# Reading a nanobody interface on an archaeal prolyl isomerase

## The starting design and how it sits

The target is a peptidylprolyl isomerase from Archaea, possibly one domain of a longer protein. Enzymes of this family speed the cis-trans flipping of peptide bonds that precede proline. The binder is a nanobody, a single antibody domain that reaches its target mainly through three loops, CDR1 to CDR3. Nothing here was measured at the bench: the structures and the binding outcomes alike are computed predictions.

Target: MYYRLFSKNRLIKVTDKVKVSHIFVKKYSEAEQILEELRHGADFNNLAKTHSLCTTRKDGGKLPEFSKGRMVKEFEDVAFKLNKGEISGVVKTKIGYHIIKREE

Starting design: QVQLVESGGGLVQAGGSLRLSCAASGFLSPDSTSYWYRQAPGKEREWVAAIKSSGRTTRYADSVKGRFTISRDNAKNTVYLQMNSLKPEDTAVYYCNVQQETGSNGFYQYWGQGTQVTVSA

The two are predicted to dock like this:
Amino acid sequence: MYYRLFSKNRLIKVTDKVKVSHIFVKKYSEAEQILEELRHGADFNNLAKTHSLCTTRKDGGKLPEFSKGRMVKEFEDVAFKLNKGEISGVVKTKIGYHIIKREE
Amino acid sequence: QVQLVESGGGLVQAGGSLRLSCAASGFLSPDSTSYWYRQAPGKEREWVAAIKSSGRTTRYADSVKGRFTISRDNAKNTVYLQMNSLKPEDTAVYYCNVQQETGSNGFYQYWGQGTQVTVSA
Repeated sequence: MYYRLFSKNRLIKVTDKVKVSHIFVKKYSEAEQILEELRHGADFNNLAKTHSLCTTRKDGGKLPEFSKGRMVKEFEDVAFKLNKGEISGVVKTKIGYHIIKREE
Repeated sequence: QVQLVESGGGLVQAGGSLRLSCAASGFLSPDSTSYWYRQAPGKEREWVAAIKSSGRTTRYADSVKGRFTISRDNAKNTVYLQMNSLKPEDTAVYYCNVQQETGSNGFYQYWGQGTQVTVSA
């Protein structure tokens, strides 16, 4: 998206960016249990610190903001479909399973 | 942004009754599910009851079946928990929760801040 912020014939392109947190695990059953805990009120960032196999676990699963084209397709497709505050179901990638929360 | 506000808690003697309310501000989709959870001191939060907004489906934890009734008033955007035959073990902070299913099997959820119920012997 380009030139969308201003004027009738000139827009500054708004790069679609998202900020998400994620929890990465190797087994589908682990991801399902984490989702169940989230639905029962567990804190996403604490679950990421406890369970995630990604280095982002130390920041509660937070990723830097990113644009399309920067992540693997399966992860990115879900991340951009999520609305602010929404938590995904289990997302399968070639390296395992993710749960994604849209922060911004 | 949806905010949930619980009310109706208080102190009651065993055998008594209370009615909790959960008023939602903002838009809730018709396919949402409303829940009551409770958390007693030193215990994990536990599920109590659920009601689907689009239907008449209700579910209850075994510990409250026959004593508690969940209901809703869609015009007021409010969910209720009628609690009868209260026992001291029902003492807890009661939380309203609304979960909205979305695409990609995702969900939103919203929590109220809770209302205290204390049941004295």

Residues are numbered sequentially along each chain, not by an antibody scheme.

In the starting model, the binder's CDR3 does most of the work. Its Phe107 packs against the target's Leu35, Arg39 and Ile87, and pairs backbone to backbone with Ile87. Gln99 and Glu101 both engage the target's Arg39, Glu101 through a salt bridge. Thr102 hydrogen-bonds to the target's Glu86, Tyr108 reaches Asn83, Gly85 and Glu86, and the side chain of Gln109 bonds to the backbone of Leu38. Outside CDR3, the framework residues Tyr37 and Trp111 rest on the target's His40 and Gly41. This is the first baseline, and each variant is compared with the best design so far.

## CDR3 along the target's Arg39 and Ile87

The first variant is Phe107Leu + Tyr108Asn + Gln109Asn. Model output for this trio: strongly impaired binding to the target. The model cannot place the variant reliably, so the new side chains' contacts are unknown. At stake are Phe107's packing, Tyr108's contacts around Asn83 and Gln109's bond to Leu38. Leucine has no aromatic ring, which may cost packing on Arg39 and Ile87. The baseline stands.

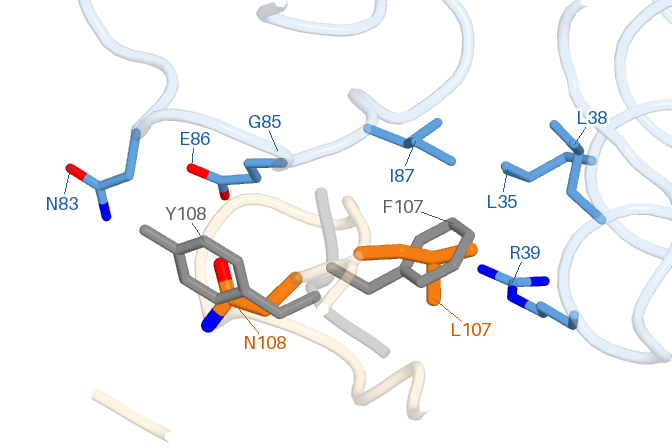
Close-up of Phe107Leu and Tyr108Asn, with the old side chains gray, the new ones orange and the target's residues, among them Leu35, Arg39, Asn83 and Ile87, in blue. Only one of the repeated predictions is pictured each time, with dashes for its possible hydrogen bonds; a bond that most other predictions lack is treated as absent in the text.

Next comes Glu101Asp + Phe107Ile + Tyr108Lys. If these are engineered into the binder, the target is predicted to find it a looser partner, by a plain margin. Again there is no dependable placement. Asp101 keeps the negative charge that faces the target's Arg39, but isoleucine, like leucine, lacks the ring of Phe107, and that is a plausible part of the loss. The baseline is unchanged.

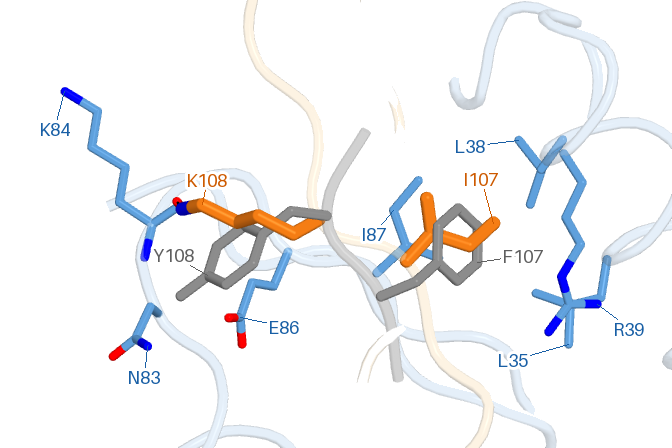
Close-up of Phe107Ile and Tyr108Lys, with target residues including Leu35, Arg39, Lys84, Glu86 and Ile87.

The third variant is Gly103Arg + Gly106Val + Gln109Val. It is computationally annotated as strongly affinity-lowering. In the baseline Gly103 has no steady contact and Gly106 only grazes the target's Glu86 to Gly89 stretch, while Gln109 holds the Leu38 backbone. The variant's own contacts cannot be read with confidence. Valine's side chain cannot hydrogen-bond, so the link to Leu38 is probably lost. The baseline carries on.

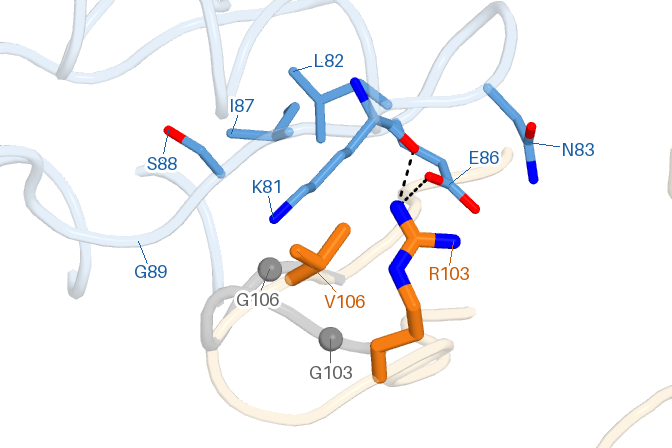
Close-up of Gly106Val and Gly103Arg, with target residues including Leu82, Glu86, Ile87 and Ser88.

Now Phe107Leu + Tyr108Met + Gln109Glu. Introduce these and what you get is a predicted decline in binding, a large one. The model offers no trustworthy view of the new contacts. Methionine cannot replace the hydrogen bond from Tyr108 to the target's Asn83, which may contribute, but three changes arrive together and none can be singled out. The baseline is kept.

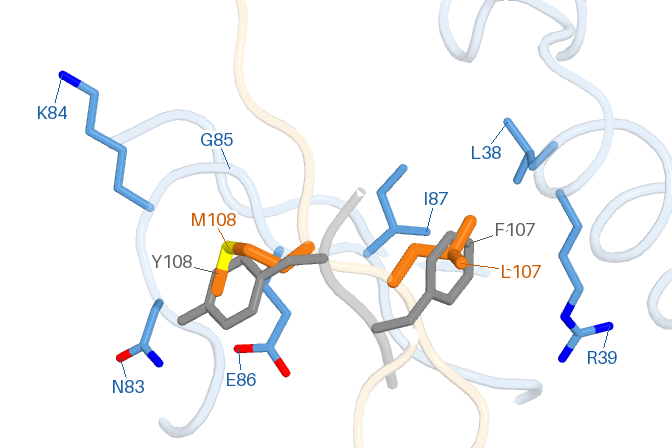
Close-up of Phe107Leu and Tyr108Met, with target residues including Arg39, Asn83, Glu86 and Ile87.

Gln99Glu + Glu101Ala + Phe107Tyr follows. The combined change is predicted to hurt binding badly. Before it, Gln99 bonds to and packs on the target's Arg39, Glu101 forms its salt bridge there, and Phe107 sits against Leu35, Arg39 and Ile87. What replaces them is not confidently modelled. One possible factor is Tyr107's polar hydroxyl, which sits less comfortably than plain phenylalanine beside Leu35 and Ile87. The baseline holds.

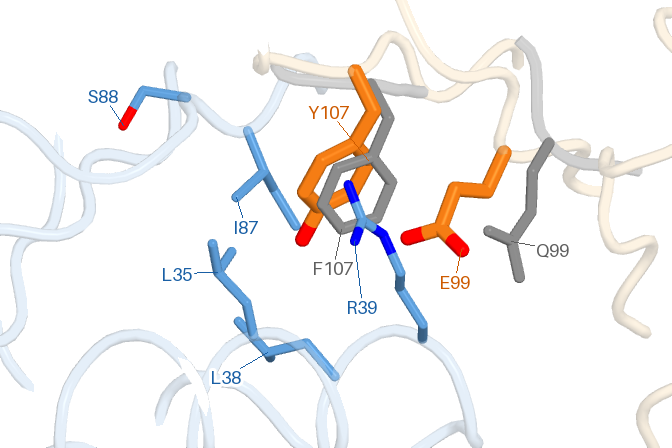
Close-up of Phe107Tyr and Gln99Glu, with target residues including Leu35, Arg39 and Ile87.

## Residue 56 on CDR2

Arg56Gly is tried alone. Model output for this mutation: essentially unaltered binding to the target. Arg56 lies on CDR2 without a steady target contact, and Gly56 has none either. With nothing gained or lost at the interface, the flat result is what one would expect. The mutation is not carried forward.

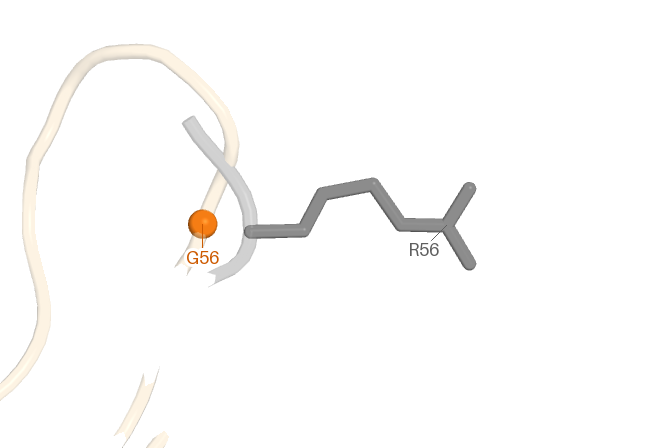
Close-up of Arg56Gly, with the old binder laid onto the new pose and no target residue near enough to be drawn.

## The CDR3 turn beside Glu86

The next variant is Asn105Gly + Gly106Arg + Tyr108Gln. If these are engineered into the binder, the target is predicted to find it a much tighter partner. Gly106, which only brushed the target, becomes Arg106, which forms a salt bridge with Glu86 and packs on Leu82 and Glu86. Gly105 makes a backbone hydrogen bond to Arg39, where Asn105 made only glancing contact. Gln108 gives up Tyr108's contacts with Asn83 and Gly85, but its side chain bonds to the backbone of Lys84 and still packs on Glu86. Placing a positive charge beside Glu86 is a likely benefit, though the trio cannot be split. All three mutations enter the baseline.

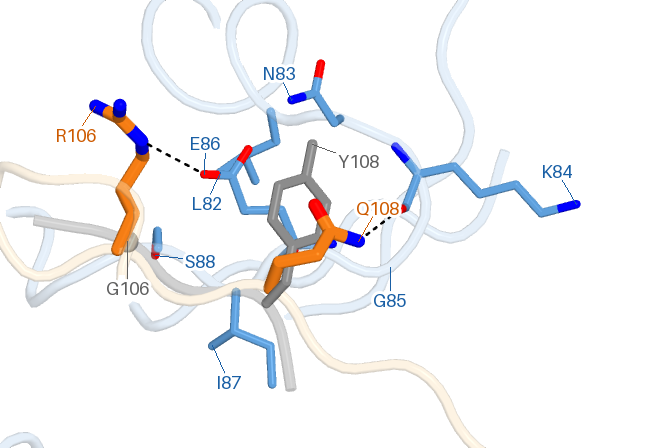
Close-up of Gly106Arg and Tyr108Gln, with target residues including Leu82, Lys84, Glu86 and Ser88.

On that baseline comes Thr33Val + Glu101Pro + Gln109Glu. The variant is annotated by the model as strongly affinity-lowering. Here the new contacts are visible. Val33, on CDR1, merely grazes the target's Arg39. Pro101 touches nothing steadily, so the Glu101 salt bridge to Arg39 is gone. Glu109 trades the Leu38 bond for a salt bridge with Lys101 and backbone pairing with Gly85. Tyr35 and Gln99 also pick up new bonds, while Tyr37 leaves His40. These gains and losses do not by themselves explain so large a drop. The baseline remains.

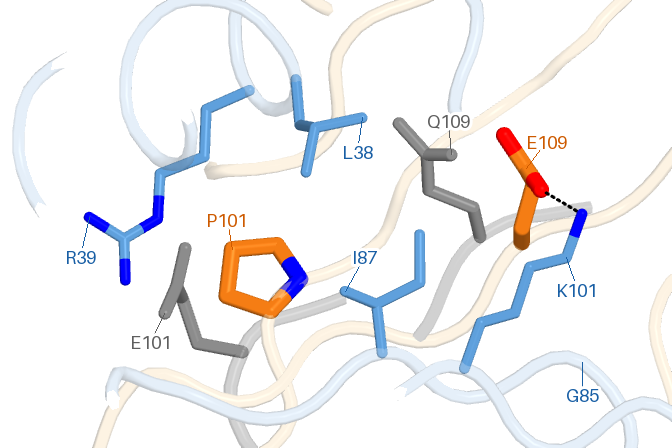
Close-up of Gln109Glu and Glu101Pro, with target residues Leu38, Arg39, Gly85, Ile87 and Lys101.

Gly105Asp + Arg106Ile + Phe107Met returns to the turn. Introduce these and what you get is a sharp predicted decline in binding. No reliable placement emerges. The baseline's Gly105 bond to Arg39, Arg106 salt bridge with Glu86 and Phe107 packing on Leu38, Arg39 and Ile87 are all put at risk. Isoleucine has no charge to offer Glu86, a probable part of the cost. The baseline survives intact.

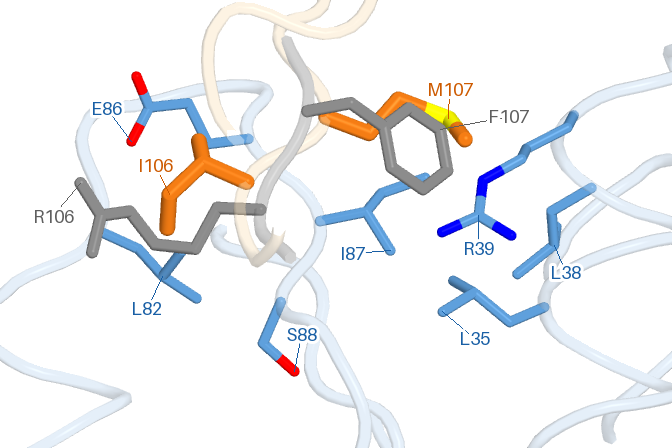
Close-up of Phe107Met and Arg106Ile, with target residues including Leu38, Arg39, Glu86 and Ile87.

## CDR1 at Gly41 and residue 109 at Lys101

Next is Thr33Val + Thr102Ile + Gln109Glu. The combined change is predicted to help binding, by a plain margin. The binder shifts on the target. Val33 now packs on Gly41, where Thr33 had no steady contact, and Tyr35 joins it there while bonding to the Ala42 backbone. Ile102 exchanges a hydrogen bond with Glu86 for packing on it. Glu109 pairs with the Gly85 backbone and forms a salt bridge with Lys101, though the target's Glu103 lies close with the same charge. The opposite charge at Lys101 probably helps, but the credit is shared. These three mutations join the baseline.

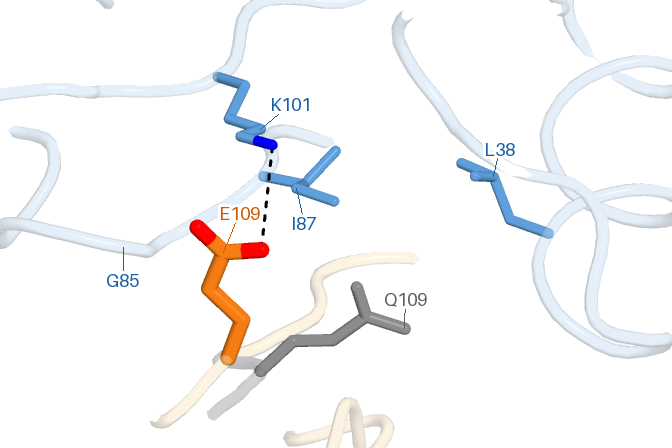
Close-up of Gln109Glu, with target residues Leu38, Gly85, Ile87 and Lys101.

Gly105Ala is a single, small change. Model output for this mutation: impaired binding to the target, plainly so. In the shifted pose Gly105 only skims Leu35, Arg39 and the Ile87 to Gly89 stretch, and Ala105 skims nearly the same residues. The contacts therefore say little. The extra methyl group may simply be unwelcome in a tight spot. Glycine stays.

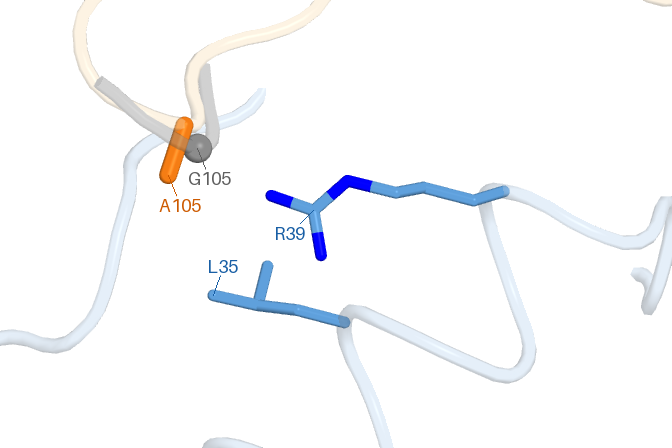
Close-up of Gly105Ala, with target residues Leu35 and Arg39.

Tyr35Pro + Gly105Arg + Glu109Arg is a bolder set. If these are engineered into the binder, the model expects the target to find it a much looser partner. Arg105 gains plenty: a salt bridge with Glu32, a hydrogen bond to Tyr28 and packing on Leu35. Pro35, however, loses Tyr35's hold on Gly41 and Ala42, and Arg109 ends up near Lys101. Replacing an attraction with a repulsion there is a reasonable suspect. The baseline is retained.

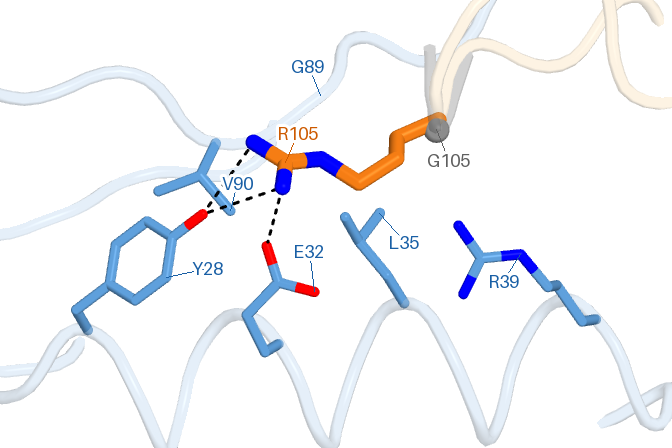
Close-up of Gly105Arg, with target residues including Tyr28, Glu32, Leu35 and Arg39.

Thr57Ser + Arg106Gly + Glu109Arg comes next. The variant is annotated as strongly affinity-lowering, again by prediction. The pose shifts. Gly106 drops the salt bridge with Glu86, and Arg109 swaps Lys101 for the backbones of Leu38 and Arg39. Val33 and Tyr35 lose their packing on Gly41, while the CDR2 change at 57 costs only a faint touch on His40. Losing two salt bridges may well outweigh the new hydrogen bonds. Nothing is carried forward.

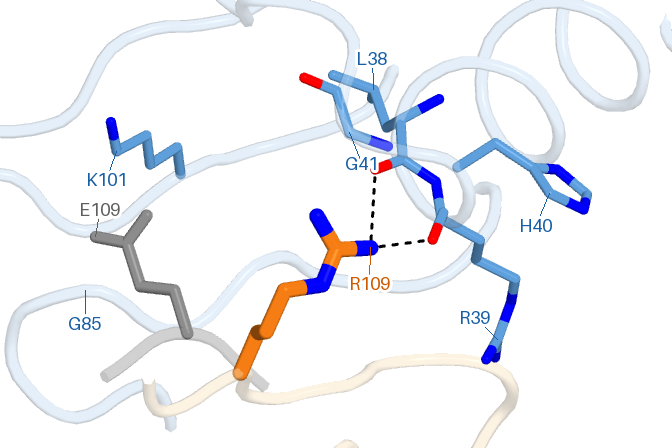
Close-up of Glu109Arg, with target residues including Leu38, Arg39, Gly85 and Lys101.

Tyr35Asn + Ala50Ser + Glu109Ala follows. Introduce these and what you get is a large predicted decline in binding. The variant's contacts cannot be assigned with confidence. In the baseline, Tyr35 and the CDR2 residue Ala50 both pack on Gly41, and Glu109 holds Lys101. Alanine at 109 has no charge for that lysine, which could account for some of the loss. The baseline keeps its place.

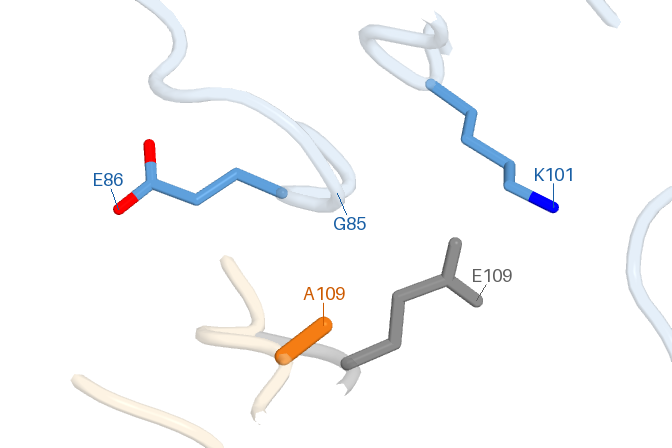
Close-up of Glu109Ala, with target residues Gly85, Glu86 and Lys101.

## CDR3 against Leu38 and Ile87

Gln99Leu is tested alone. The change is predicted to help binding, by a plain margin. In the shifted pose Gln99 merely grazes the target's Leu38 and Ile87, whereas Leu99 packs on both. A greasy side chain suits these greasy neighbors better than a polar amide, and here no other mutation shares the credit. Leu99 enters the baseline.

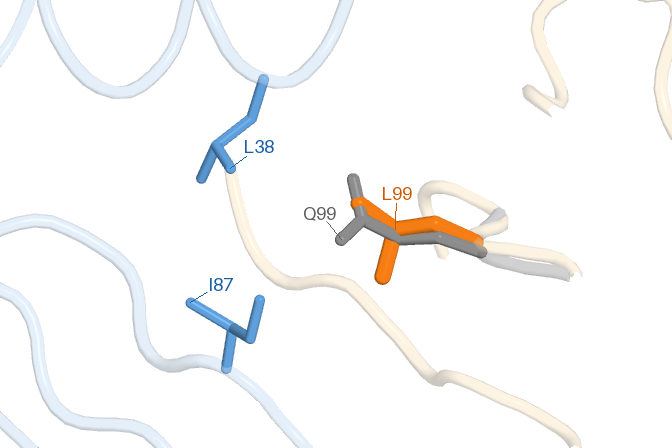
Close-up of Gln99Leu, with target residues Leu38 and Ile87.

Phe107Tyr, also alone, adds a single hydroxyl. Model output for this mutation: strongly impaired binding to the target. Tyr107 keeps the backbone pairing with Ile87 and gains a hydrogen bond to Arg39, but its packing on Leu38 and Ile87 disappears. The added polarity probably disfavors that hydrophobic contact, and the new bond does not make up for it. Phenylalanine stays.

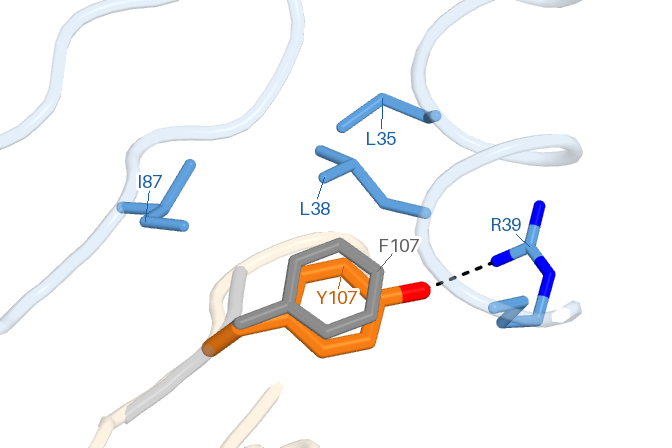
Close-up of Phe107Tyr, with target residues Leu35, Leu38, Arg39 and Ile87.

Lys52Leu + Ser104Tyr + Arg106Met is next. If these are engineered into the binder, the target is predicted to find it a far looser partner. Lys52, on CDR2, and Ser104 make only passing contact in the baseline, while Arg106 pairs with Glu86 and packs on Ser88. The variant cannot be placed dependably. Methionine is uncharged and cannot answer Glu86, the likeliest weakness in view. The baseline is untouched.

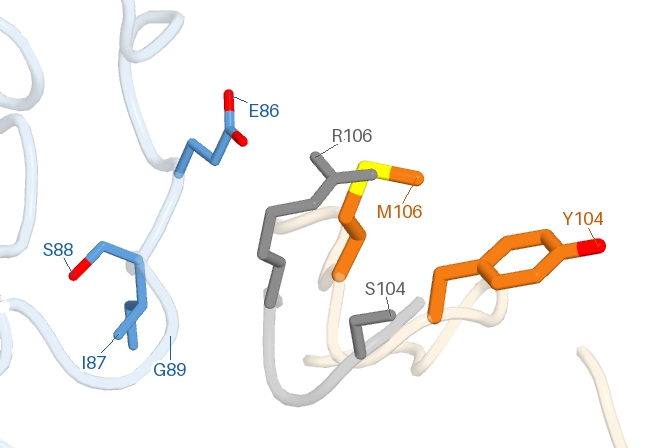
Close-up of Arg106Met and Ser104Tyr, with the variant laid onto the earlier design's pose and target residues Glu86, Ile87, Ser88 and Gly89.

## Arg39 and the loop around Gly41

Arg56Gly + Glu101Pro + Ser104Gly touches CDR2 and CDR3. The variant is annotated as roughly affinity-preserving in the prediction. Residue 56 still contacts nothing, and Gly104 grazes Gly89 as Ser104 did. Pro101 gives up the salt bridge with Arg39, yet the total barely moves, so that bridge seems to contribute little in this setting. The baseline does not change.

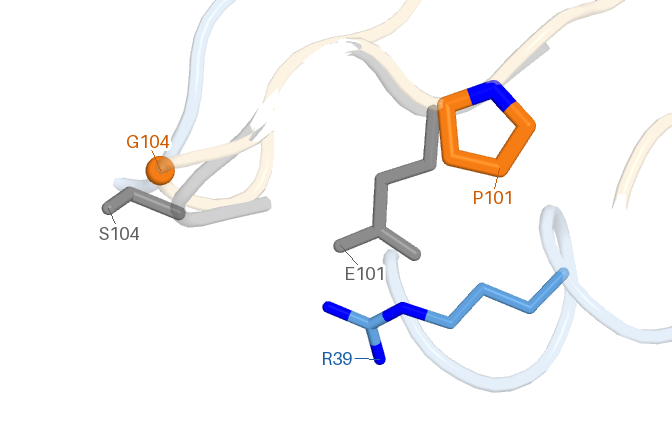
Close-up of Glu101Pro and Ser104Gly, with the target residue Arg39.

The series closes with Tyr35Lys + Ala50Tyr + Glu109Thr. Introduce these and what you get is a plain predicted decline in binding. Lys35 still packs on Gly41, and Tyr50 gains contacts with His40. Thr109 keeps the backbone pairing with Gly85 but not the salt bridge with Lys101, and the binder's Arg59 loses its own salt bridge with Glu37. Two lost charge pairs plausibly outweigh the added contact. The baseline stands.

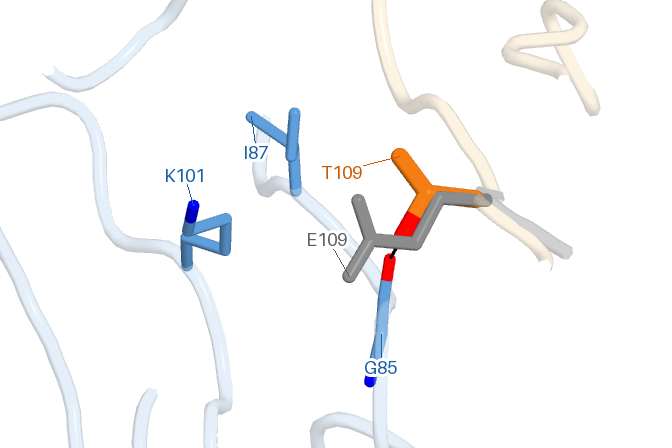
Close-up of Glu109Thr, with target residues Gly85, Ile87 and Lys101.

## The overall best

The best design carries Thr33Val + Gln99Leu + Thr102Ile + Asn105Gly + Gly106Arg + Tyr108Gln + Gln109Glu, and is predicted to bind far better than the start.

Final design: QVQLVESGGGLVQAGGSLRLSCAASGFLSPDSVSYWYRQAPGKEREWVAAIKSSGRTTRYADSVKGRFTISRDNAKNTVYLQMNSLKPEDTAVYYCNVLQEIGSGRFQEYWGQGTQVTVSA

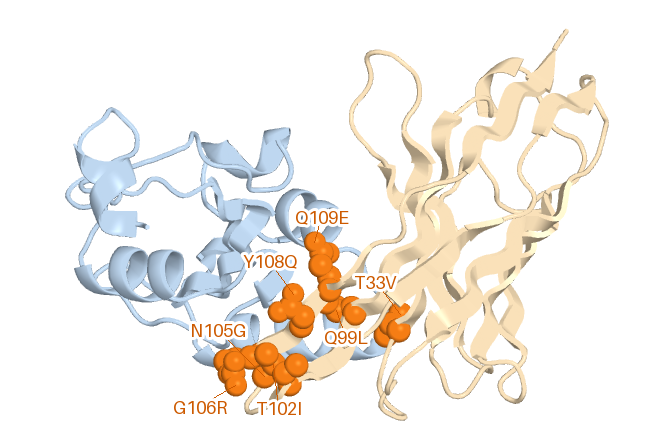
The whole final complex, with the target pale blue, the binder pale orange and the side chains that differ from the start shown as orange spheres.

## What this target wants from a binder

The predictions favor a CDR3 with a greasy core flanked by well-placed charges. At the core, position 107 wants phenylalanine. Leucine, isoleucine, methionine and tyrosine all accompany losses, and tyrosine does so alone. Beside it, position 99 favors leucine against Leu38 and Ile87, the clearest single gain.

The charges should mirror the target's. Arginine at 106 suits Glu86, and glutamate at 109 suits Lys101. Both arrived in company, and glutamate at 109 also appears in variants that lost, so it is no guarantee. Removing either charge, or putting arginine at 109, coincides with losses, always alongside other changes.

Position 105 favors glycine: even alanine alone costs binding. Glutamine at 108, valine at 33 and isoleucine at 102 belong to successful sets, but their separate worth is unknown. Tyr35 and Ala50 are best left facing Gly41, since every set that altered them lost, though never in isolation.

Some positions look permissive. Residue 56 tolerates glycine, and the salt bridge from Glu101 to Arg39 appears dispensable in the final setting. The broader caution is that more contacts do not ensure a better prediction: arginine at 105 gained several in a variant that fell far behind.